The target was an AlpA family transcriptional regulator from Sutterella.

Target sequence: MTKKKPTENEVNGLDQGRPAQHSEKAGFPFFYLRLRMVCEITGLSKTTVYEYSRNDPDFPKPVKLGATCTAWRSDELAAWMDSRPRALMEGMA

Starting nanobody, numbered sequentially along the chain: QVQLQESGGGLVQPGGSLRLSCAASGRISSINLNSWFRQAPGKEREFVATATWSGGTTFYADSVQGRFTVSRDNAKNTVYLQMNSLKPEDTAVYYCAIMLRLSSGRSGLYWGQGTQVTVSS

Modelled complex:
């Protein structure tokens, strides 16, 4: 097979839990999001996503899916977005 | 709470078309991202397509590129997967995933129950 740059398909293939139809009801499955998608979902720049990944204890830590493939878990990103302080109250969770 | 209702699946002949719908219920303020996955019997779930709503970026699995198209209707909080030129290997249960924000300000990732697509002559 020809070498291909990582795609959403390749990233999401690593999120292999069988859906539980499957939901044992427990939680939602997750999948991996690459940098471009993270930027578009959050509105953050690439630089800011990396800075938060490195320096913000609340921001999801990226996962290495291969030597050149870094991704963020969809469920952790959603949780981070859910926990952001409102613009009306600085620092409140 | 939020529920995703998937519909539009069914039995179709090779070369045919189907449009899947995934409607989000609840007091939704915005949708950030929608993704479609599928799982054939005995196989791992695989990515099909994803779209952001703010950037308009779409990605498709190589196996469906050029045949499948994502779209949306913001007024109905509904996302669509148009599937054209269907092949037997597209047979699977299709799942919708949506990352969204509620009017309360809460955000979350939600999954539909799955809808069966069968492509058979």
């Amino acid at each position: 097979m020809t070498k291909k740059k990582p795609t959403e398909n390749e990233v999401n293939g690593l999120d292999q839990g069988r859906p539980a139809q499957h939901s044992e009801k427990a939680g939602f499955p997750f999948f991996y999001l690459r940098l471009r998608m993270v930027c578009e979902i959050t509105g953050l720049s690439k630089t800011t996503v990396y800075e938060y990944s490195r320096n913000d204890p609340d921001f999801p830590k990226p996962v290495k899916l291969g030597a050149t493939c870094t991704a963020w878990r969809s469920d952790e990103l959603a949780a981070w977005m859910d926990s952001r302080p409102r613009a009306l109250m600085e620092g409140m969770a | 709470q939020v529920q995703l209702q998937e519909s539009g699946g069914g039995l179709v002949q090779p070369g045919g078309s189907l449009r899947l719908s995934c409607a989000a219920s609840g007091r939704i303020s915005s949708i950030n991202l929608n993704s479609w996955f599928r799982q054939a019997p005995g196989k791992e779930r695989e990515f099909v397509a994803t779209a952001t709503w703010s950037g308009g970026t779409t990605f498709y699995a190589d196996s469906v590129q050029g045949r499948f198209t994502v779209s949306r209707d913001n007024a109905k909080n509904t996302v669509y997967l148009q599937m054209n030129s269907l092949k037997p290997e597209d047979t699977a249960v299709y799942y919708c995933a949506i990352m969204l924000r509620l009017s309360s300000g809460r955000s979350g990732l939600y999954w539909g129950q799955g809808t069966q697509v069968t492509v058979s002559s």

Every structure and every effect on binding described here was computed rather than measured.

The first step changed the binder's asparagine 32 to arginine and leucine 109 to alanine, and was predicted to weaken binding. Leu109 in CDR3 had rested against the target's Phe31 and Ser74, while Asn32 in CDR1 only grazed its Ile41 and Met81. The variant could not be placed reliably. Lost packing or a charge beside nonpolar residues could each have been responsible.

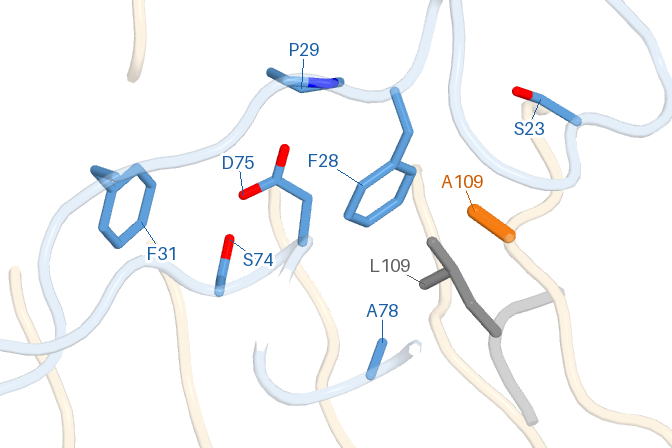
Leucine 109 to alanine near target Phe31 and Ser74, with the old side chain gray, the new one orange and target residues blue. Dashes in these pictures mark polar contacts in a single prediction; the text follows the consensus of the predictions, so the two can differ.

Changing glycine 105 to aspartate, leucine 109 to proline and tyrosine 110 to methionine, all in CDR3, was predicted to impair binding severely. Gly105 had lain at the edge of target Asp82 and Arg86, and Tyr110 had no consistent partner. No dependable complex emerged. Proline may have distorted the backbone where Leu109 met target Phe31, although its effect was not isolated.

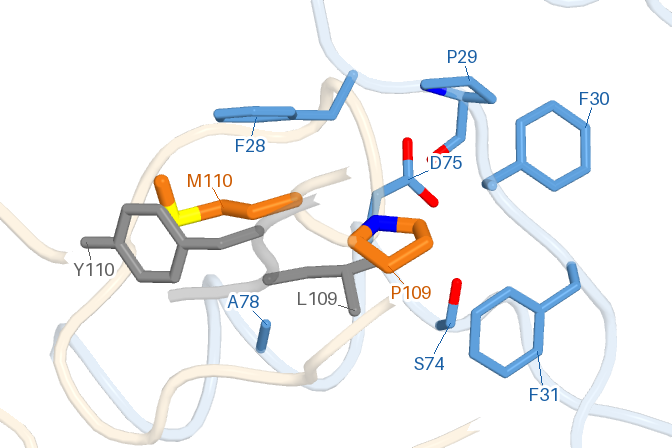
Leucine 109 to proline and tyrosine 110 to methionine, overlaid on the earlier pose near target Pro29 and Phe31.

In CDR2, threonine 52 to tryptophan, serine 54 to lysine and phenylalanine 59 to asparagine gave a design far inferior by the score. Thr52 and Ser54 had hydrogen bonded to target Glu40, the latter to its backbone, and Phe59 had covered target Glu8 and Met37. The variant's placement was uncertain, plausibly because bulky residues had replaced two small hydroxyl donors. The starting design remained the incumbent.

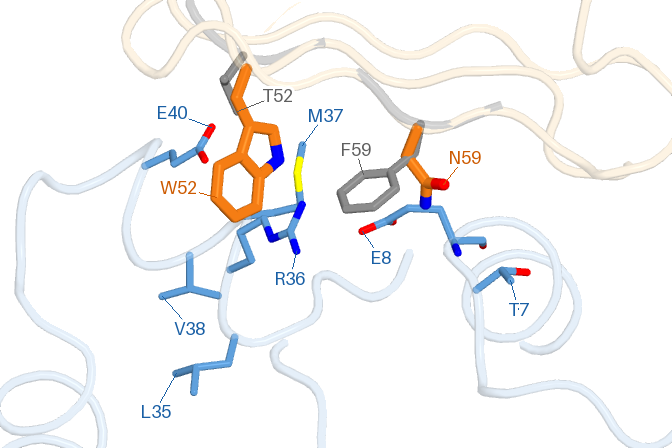
Threonine 52 to tryptophan and phenylalanine 59 to asparagine, overlaid on the earlier pose near target Glu8, Met37 and Glu40.

The next step combined asparagine 32 to leucine, phenylalanine 59 to leucine and serine 107 to tyrosine, and was predicted to improve binding. Leu32 settled against target Ile41 and Met81, which asparagine had hardly reached. Leu59 kept target Met37 but lost Glu8, while Tyr107 in CDR3 preserved serine's contacts with target Met81 and Asp82.

As the binder shifted, its Leu33 met the target's Leu33, and its Trp111 lost a hydrogen bond to the backbone of target Pro29. Better hydrophobic matching may explain the gain, but no single mutation could be credited. All three entered the incumbent.

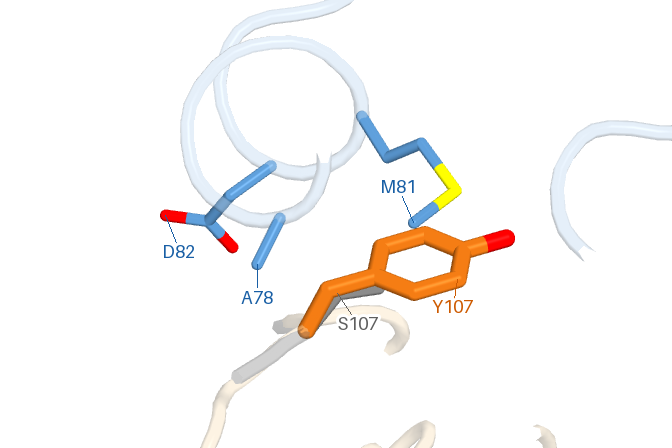
Serine 107 to tyrosine beside target Ala78, Met81 and Asp82.

Glycine 55 to aspartate with tyrosine 107 to leucine was predicted to weaken binding greatly. Gly55 in CDR2 had just brushed target Glu40, so aspartate may have introduced charge repulsion. Tyr107 had leaned on target Met81 and Asp82, but without a trustworthy structure the contacts of its replacement were unknown.

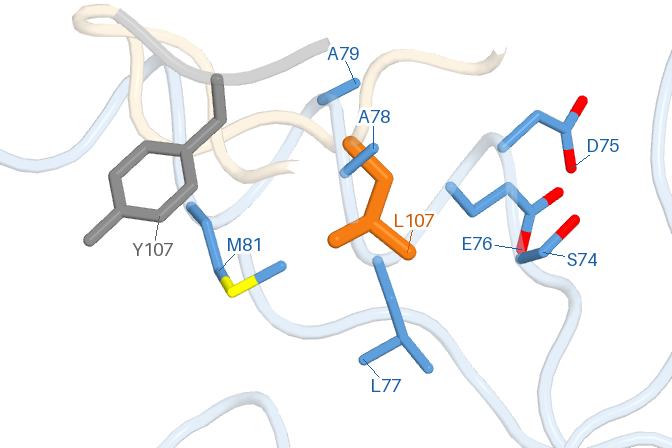
Tyrosine 107 to leucine, overlaid on the earlier pose near target Ala78 and Met81.

On its own, threonine 50 to glutamate in CDR2 was inferior by the score. Thr50 had lain against target Met37. Glu50 instead met target Phe31 and Tyr32 and hydrogen bonded to the latter's backbone, with the binder docked differently. The original arrangement probably could not accommodate a carboxylate on this nonpolar surface.

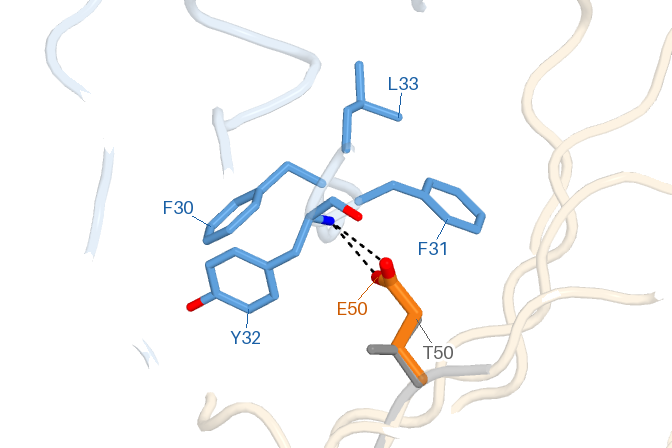
Threonine 50 to glutamate near target Phe31 and Tyr32, with the old binder overlaid on the new pose.

Three CDR1 mutations, leucine 32 to phenylalanine, leucine 33 to serine and serine 35 to glycine, were together predicted to impair binding. Phe32 kept target Ile41 but lost Met81, Ser33 gave up the target's Phe31 and Leu33, and Gly35 scarcely reached Phe31. In the shifted complex, binder Trp111 regained its bond to target Pro29 but left Phe31. Thinner packing around that ring probably outweighed the gains elsewhere.

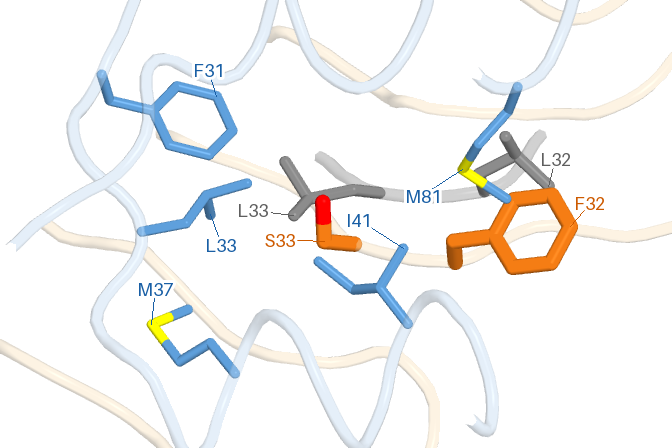
Leucine 33 to serine and leucine 32 to phenylalanine near target Phe31, Ile41 and Met81.

Serine 54 to aspartate, threonine 57 to isoleucine and tyrosine 107 to tryptophan proved far inferior by the score. Ser54 and Thr57 had both hydrogen bonded to target Glu40, and the variant found no convincing placement. An acid facing Glu40 and the loss of a hydroxyl were plausible causes, as was extra bulk against target Met81 and Asp82.

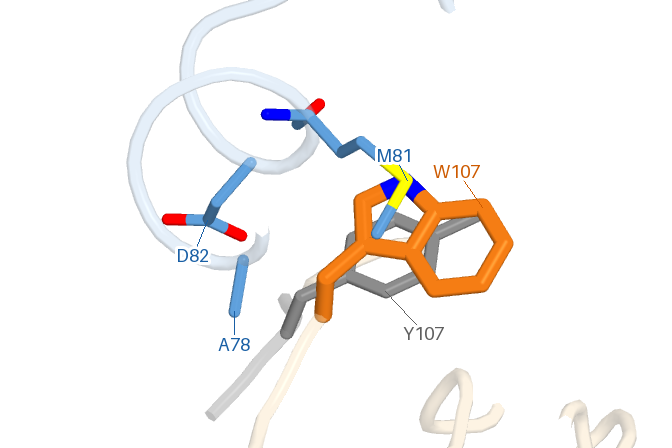
Tyrosine 107 to tryptophan beside target Ala78, Met81 and Asp82.

Mutating the binder's leucine 33 to glycine was predicted to weaken binding. Leucine had bridged the target's Phe31, Leu33 and Ile41, whereas glycine held no lasting contact. The binder moved and picked up packing through Arg45, Thr50 and Thr52, apparently too little to replace a side chain that filled this hydrophobic patch.

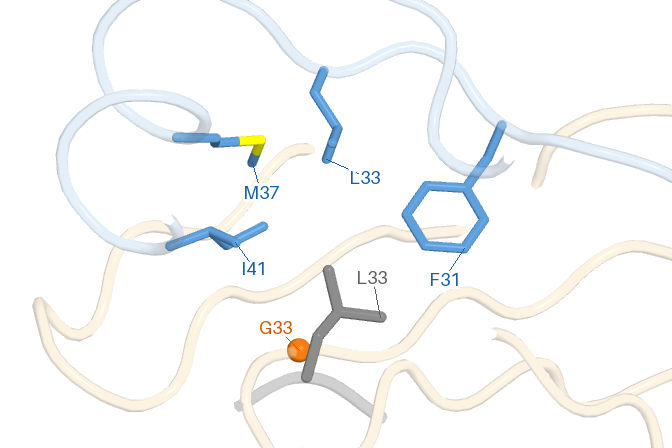
Leucine 33 to glycine among target Phe31, Leu33, Met37 and Ile41.

Threonine 58 to isoleucine in CDR2 with methionine 99 to isoleucine in CDR3 was predicted to strengthen binding. Position 58 lost its marginal contact with target Met37. Met99 had pressed against target Ile41, Ser74, Ala78 and Met81, yet Ile99 only skimmed that area. A shift brought binder Ala97 onto target Phe31, but the contacts did not readily explain the gain. Both mutations were carried forward.

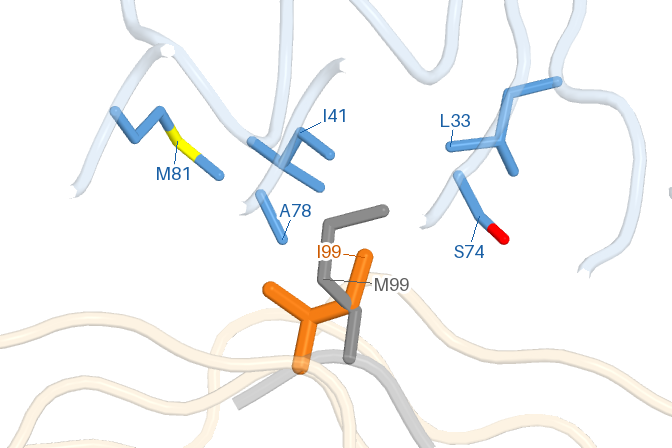
Methionine 99 to isoleucine near target Ile41, Ser74, Ala78 and Met81.

Changing the binder's leucine 33 to phenylalanine was inferior by the score to this new incumbent. The ring kept target Phe31 and Ile41 and added the target's Leu33 and Met37, but the binder shifted and its Leu32 came away from Ile41. Since glycine had also fared poorly, the site seemed to prefer a hydrophobic side chain of intermediate size.

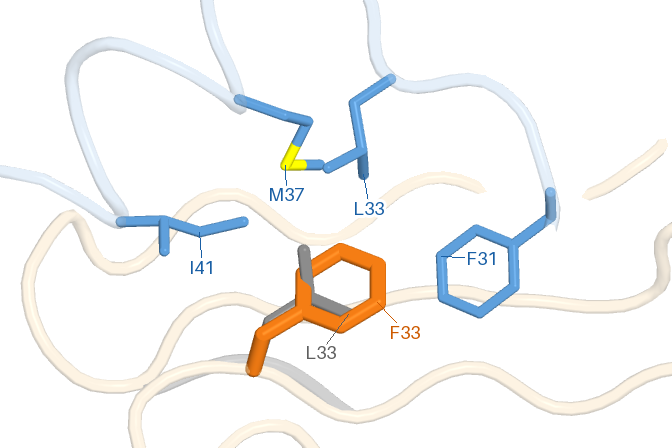
Leucine 33 to phenylalanine near target Phe31, Met37 and Ile41, with the old binder overlaid on the new pose.

At the neighboring position, leucine 32 to phenylalanine was predicted to impair binding sharply. Leu32 had touched target Ile41, and Phe32 reached both Ile41 and Met81 as the complex adjusted. These contacts did not account for so large a loss, a reminder that touching more residues need not mean fitting better.

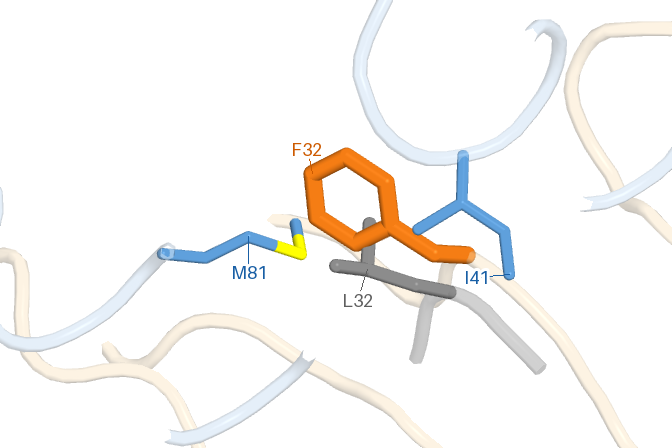
Leucine 32 to phenylalanine beside target Ile41 and Met81.

Threonine 52 to lysine was far inferior by the score. Thr52 had nestled against target Met37 and Glu40 and hydrogen bonded to the latter, whereas the lysine variant had no reliable docking. Although lysine offers the opposite charge to glutamate, this site apparently called for a short side chain with a well placed hydroxyl.

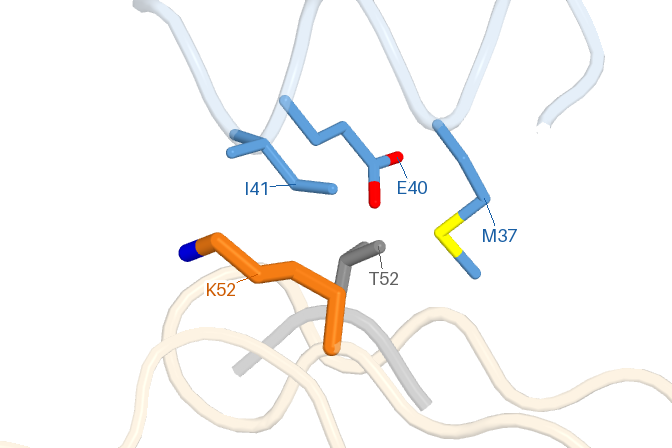
Threonine 52 to lysine near target Met37, Glu40 and Ile41.

Serine 54 to threonine with tyrosine 107 to isoleucine left predicted binding essentially unchanged, and the incumbent stayed. Thr54 retained a hydroxyl and the bond to the backbone of target Glu40. Ile107, like tyrosine, lay against target Met81 and Asp82 and bonded to Asp82 through its own backbone. An aromatic ring therefore seemed dispensable there.

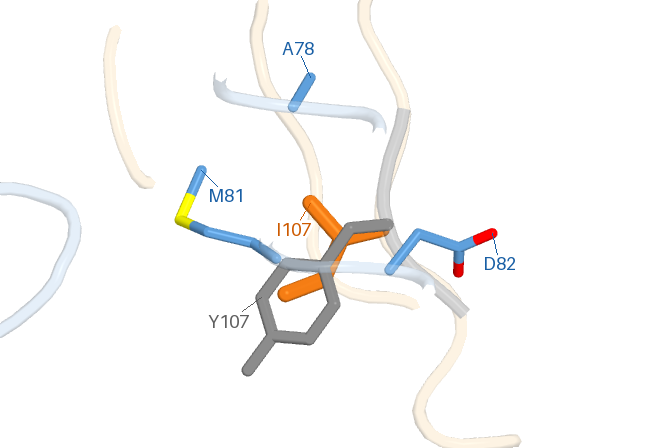
Tyrosine 107 to isoleucine beside target Ala78, Met81 and Asp82.

A step combining serine 35 to threonine, arginine 106 to leucine and tyrosine 107 to phenylalanine was predicted to weaken binding greatly. Arg106 in CDR3 had formed a salt bridge with target Asp82, but Leu106 found no stable partner. Phe107 kept only target Met81, and position 35 moved from target Phe31 to Pro19. Losing the hold on Asp82 was a likely contributor.

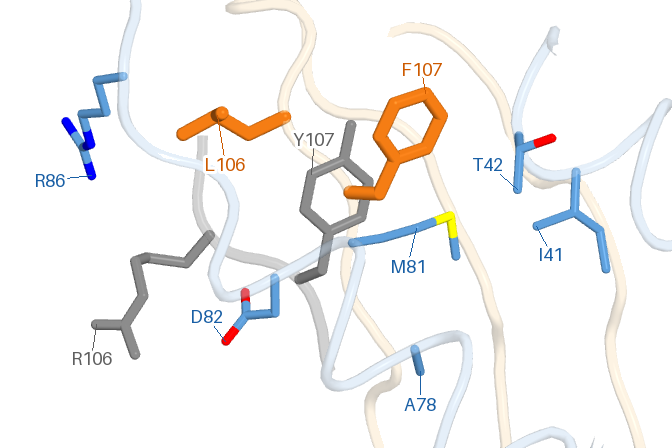
Tyrosine 107 to phenylalanine and arginine 106 to leucine near target Met81, Asp82 and Arg86.

Leucine 102 to alanine in CDR3 was superior by the score and joined the incumbent. Neither side chain engaged the target consistently, so the contacts offered no explanation. An indirect effect on the shape of the loop was possible.

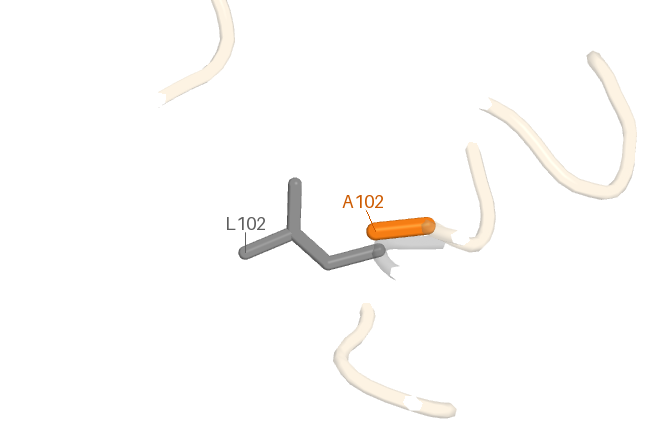
Leucine 102 to alanine, with no target residue near enough to be drawn.

Threonine 57 to glutamine, leucine 59 to aspartate and alanine 97 to tyrosine were predicted to impair binding severely. Gln57 lacked threonine's hydrogen bond to target Glu40, and Asp59 put a charge where leucine had met target Met37. Tyr97 in CDR3 kept target Phe31 and added packing and a backbone hydrogen bond at Phe28, but the binder shifted and its Ser104 lost a bond to target Arg86. The new contacts apparently did not repay these costs.

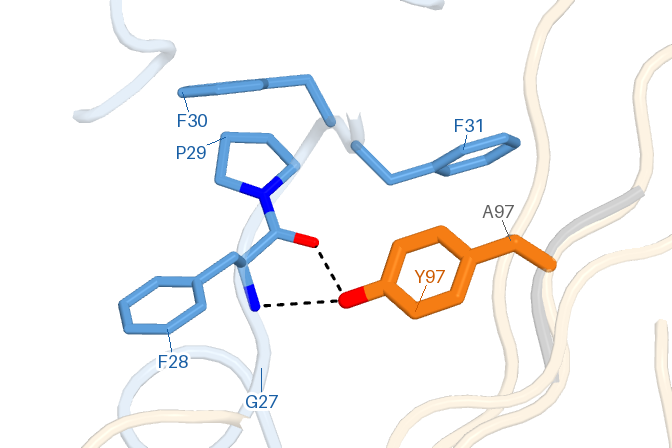
Alanine 97 to tyrosine near target Phe28 and Phe31, with the old binder overlaid on the new pose.

Serine 35 to valine, glycine 105 to aspartate and leucine 109 to phenylalanine produced a design inferior by the score. Val35 still met target Phe31, and Asp105, like glycine, merely grazed target Arg86. Phe109 added target Phe30 to leucine's contacts with Phe31, Ser74 and Asp75. A shift drew binder Ile99 onto target Ile41 but took binder Leu59 off target Met37, which may have contributed to the loss.

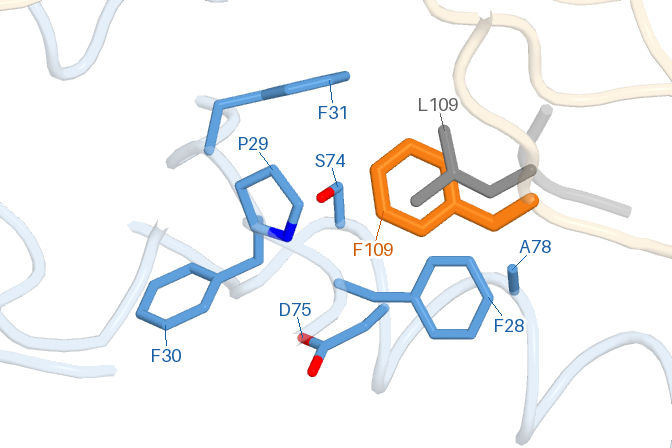
Leucine 109 to phenylalanine near target Phe30, Phe31, Ser74 and Asp75.

The best design overall carried asparagine 32 to leucine, threonine 58 to isoleucine, phenylalanine 59 to leucine, methionine 99 to isoleucine, leucine 102 to alanine and serine 107 to tyrosine. It was far superior to the start by the score, and its interface was predicted with moderate confidence.

Final sequence: QVQLQESGGGLVQPGGSLRLSCAASGRISSILLNSWFRQAPGKEREFVATATWSGGTILYADSVQGRFTVSRDNAKNTVYLQMNSLKPEDTAVYYCAIILRASSGRYGLYWGQGTQVTVSS

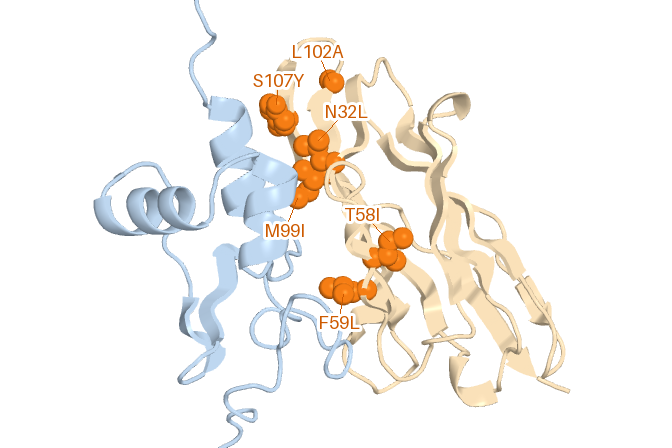
The whole final complex, with the target pale blue, the binder pale orange and side chains that differ from the start as orange spheres.

Against this target, the predictions favored moderately sized side chains over the hydrophobic surface formed by Phe31, Met37, Ile41 and Met81. Leucine suited binder positions 32, 33, 59 and 109, while binder Ser35, Phe37, Ala97 and Trp111 helped enclose target Phe31. They also favored polar anchors: small hydroxyl residues at binder positions 52, 54 and 57 for target Glu40, and binder Arg106 with the backbone of position 107 for target Asp82. Either tyrosine or isoleucine appeared acceptable at 107. Binder Ile58, Ile99 and Ala102 belonged to the favored design without a clear contact role.

The predictions argued against phenylalanine at binder positions 32 and 33, removing the side chain at 33, glutamate at 50 and long or bulky residues at 52. Less certainly, because the mutations came in groups, they also disfavored acids near target Glu40 or Met37, replacing binder Leu109, and giving up the salt bridge to target Asp82.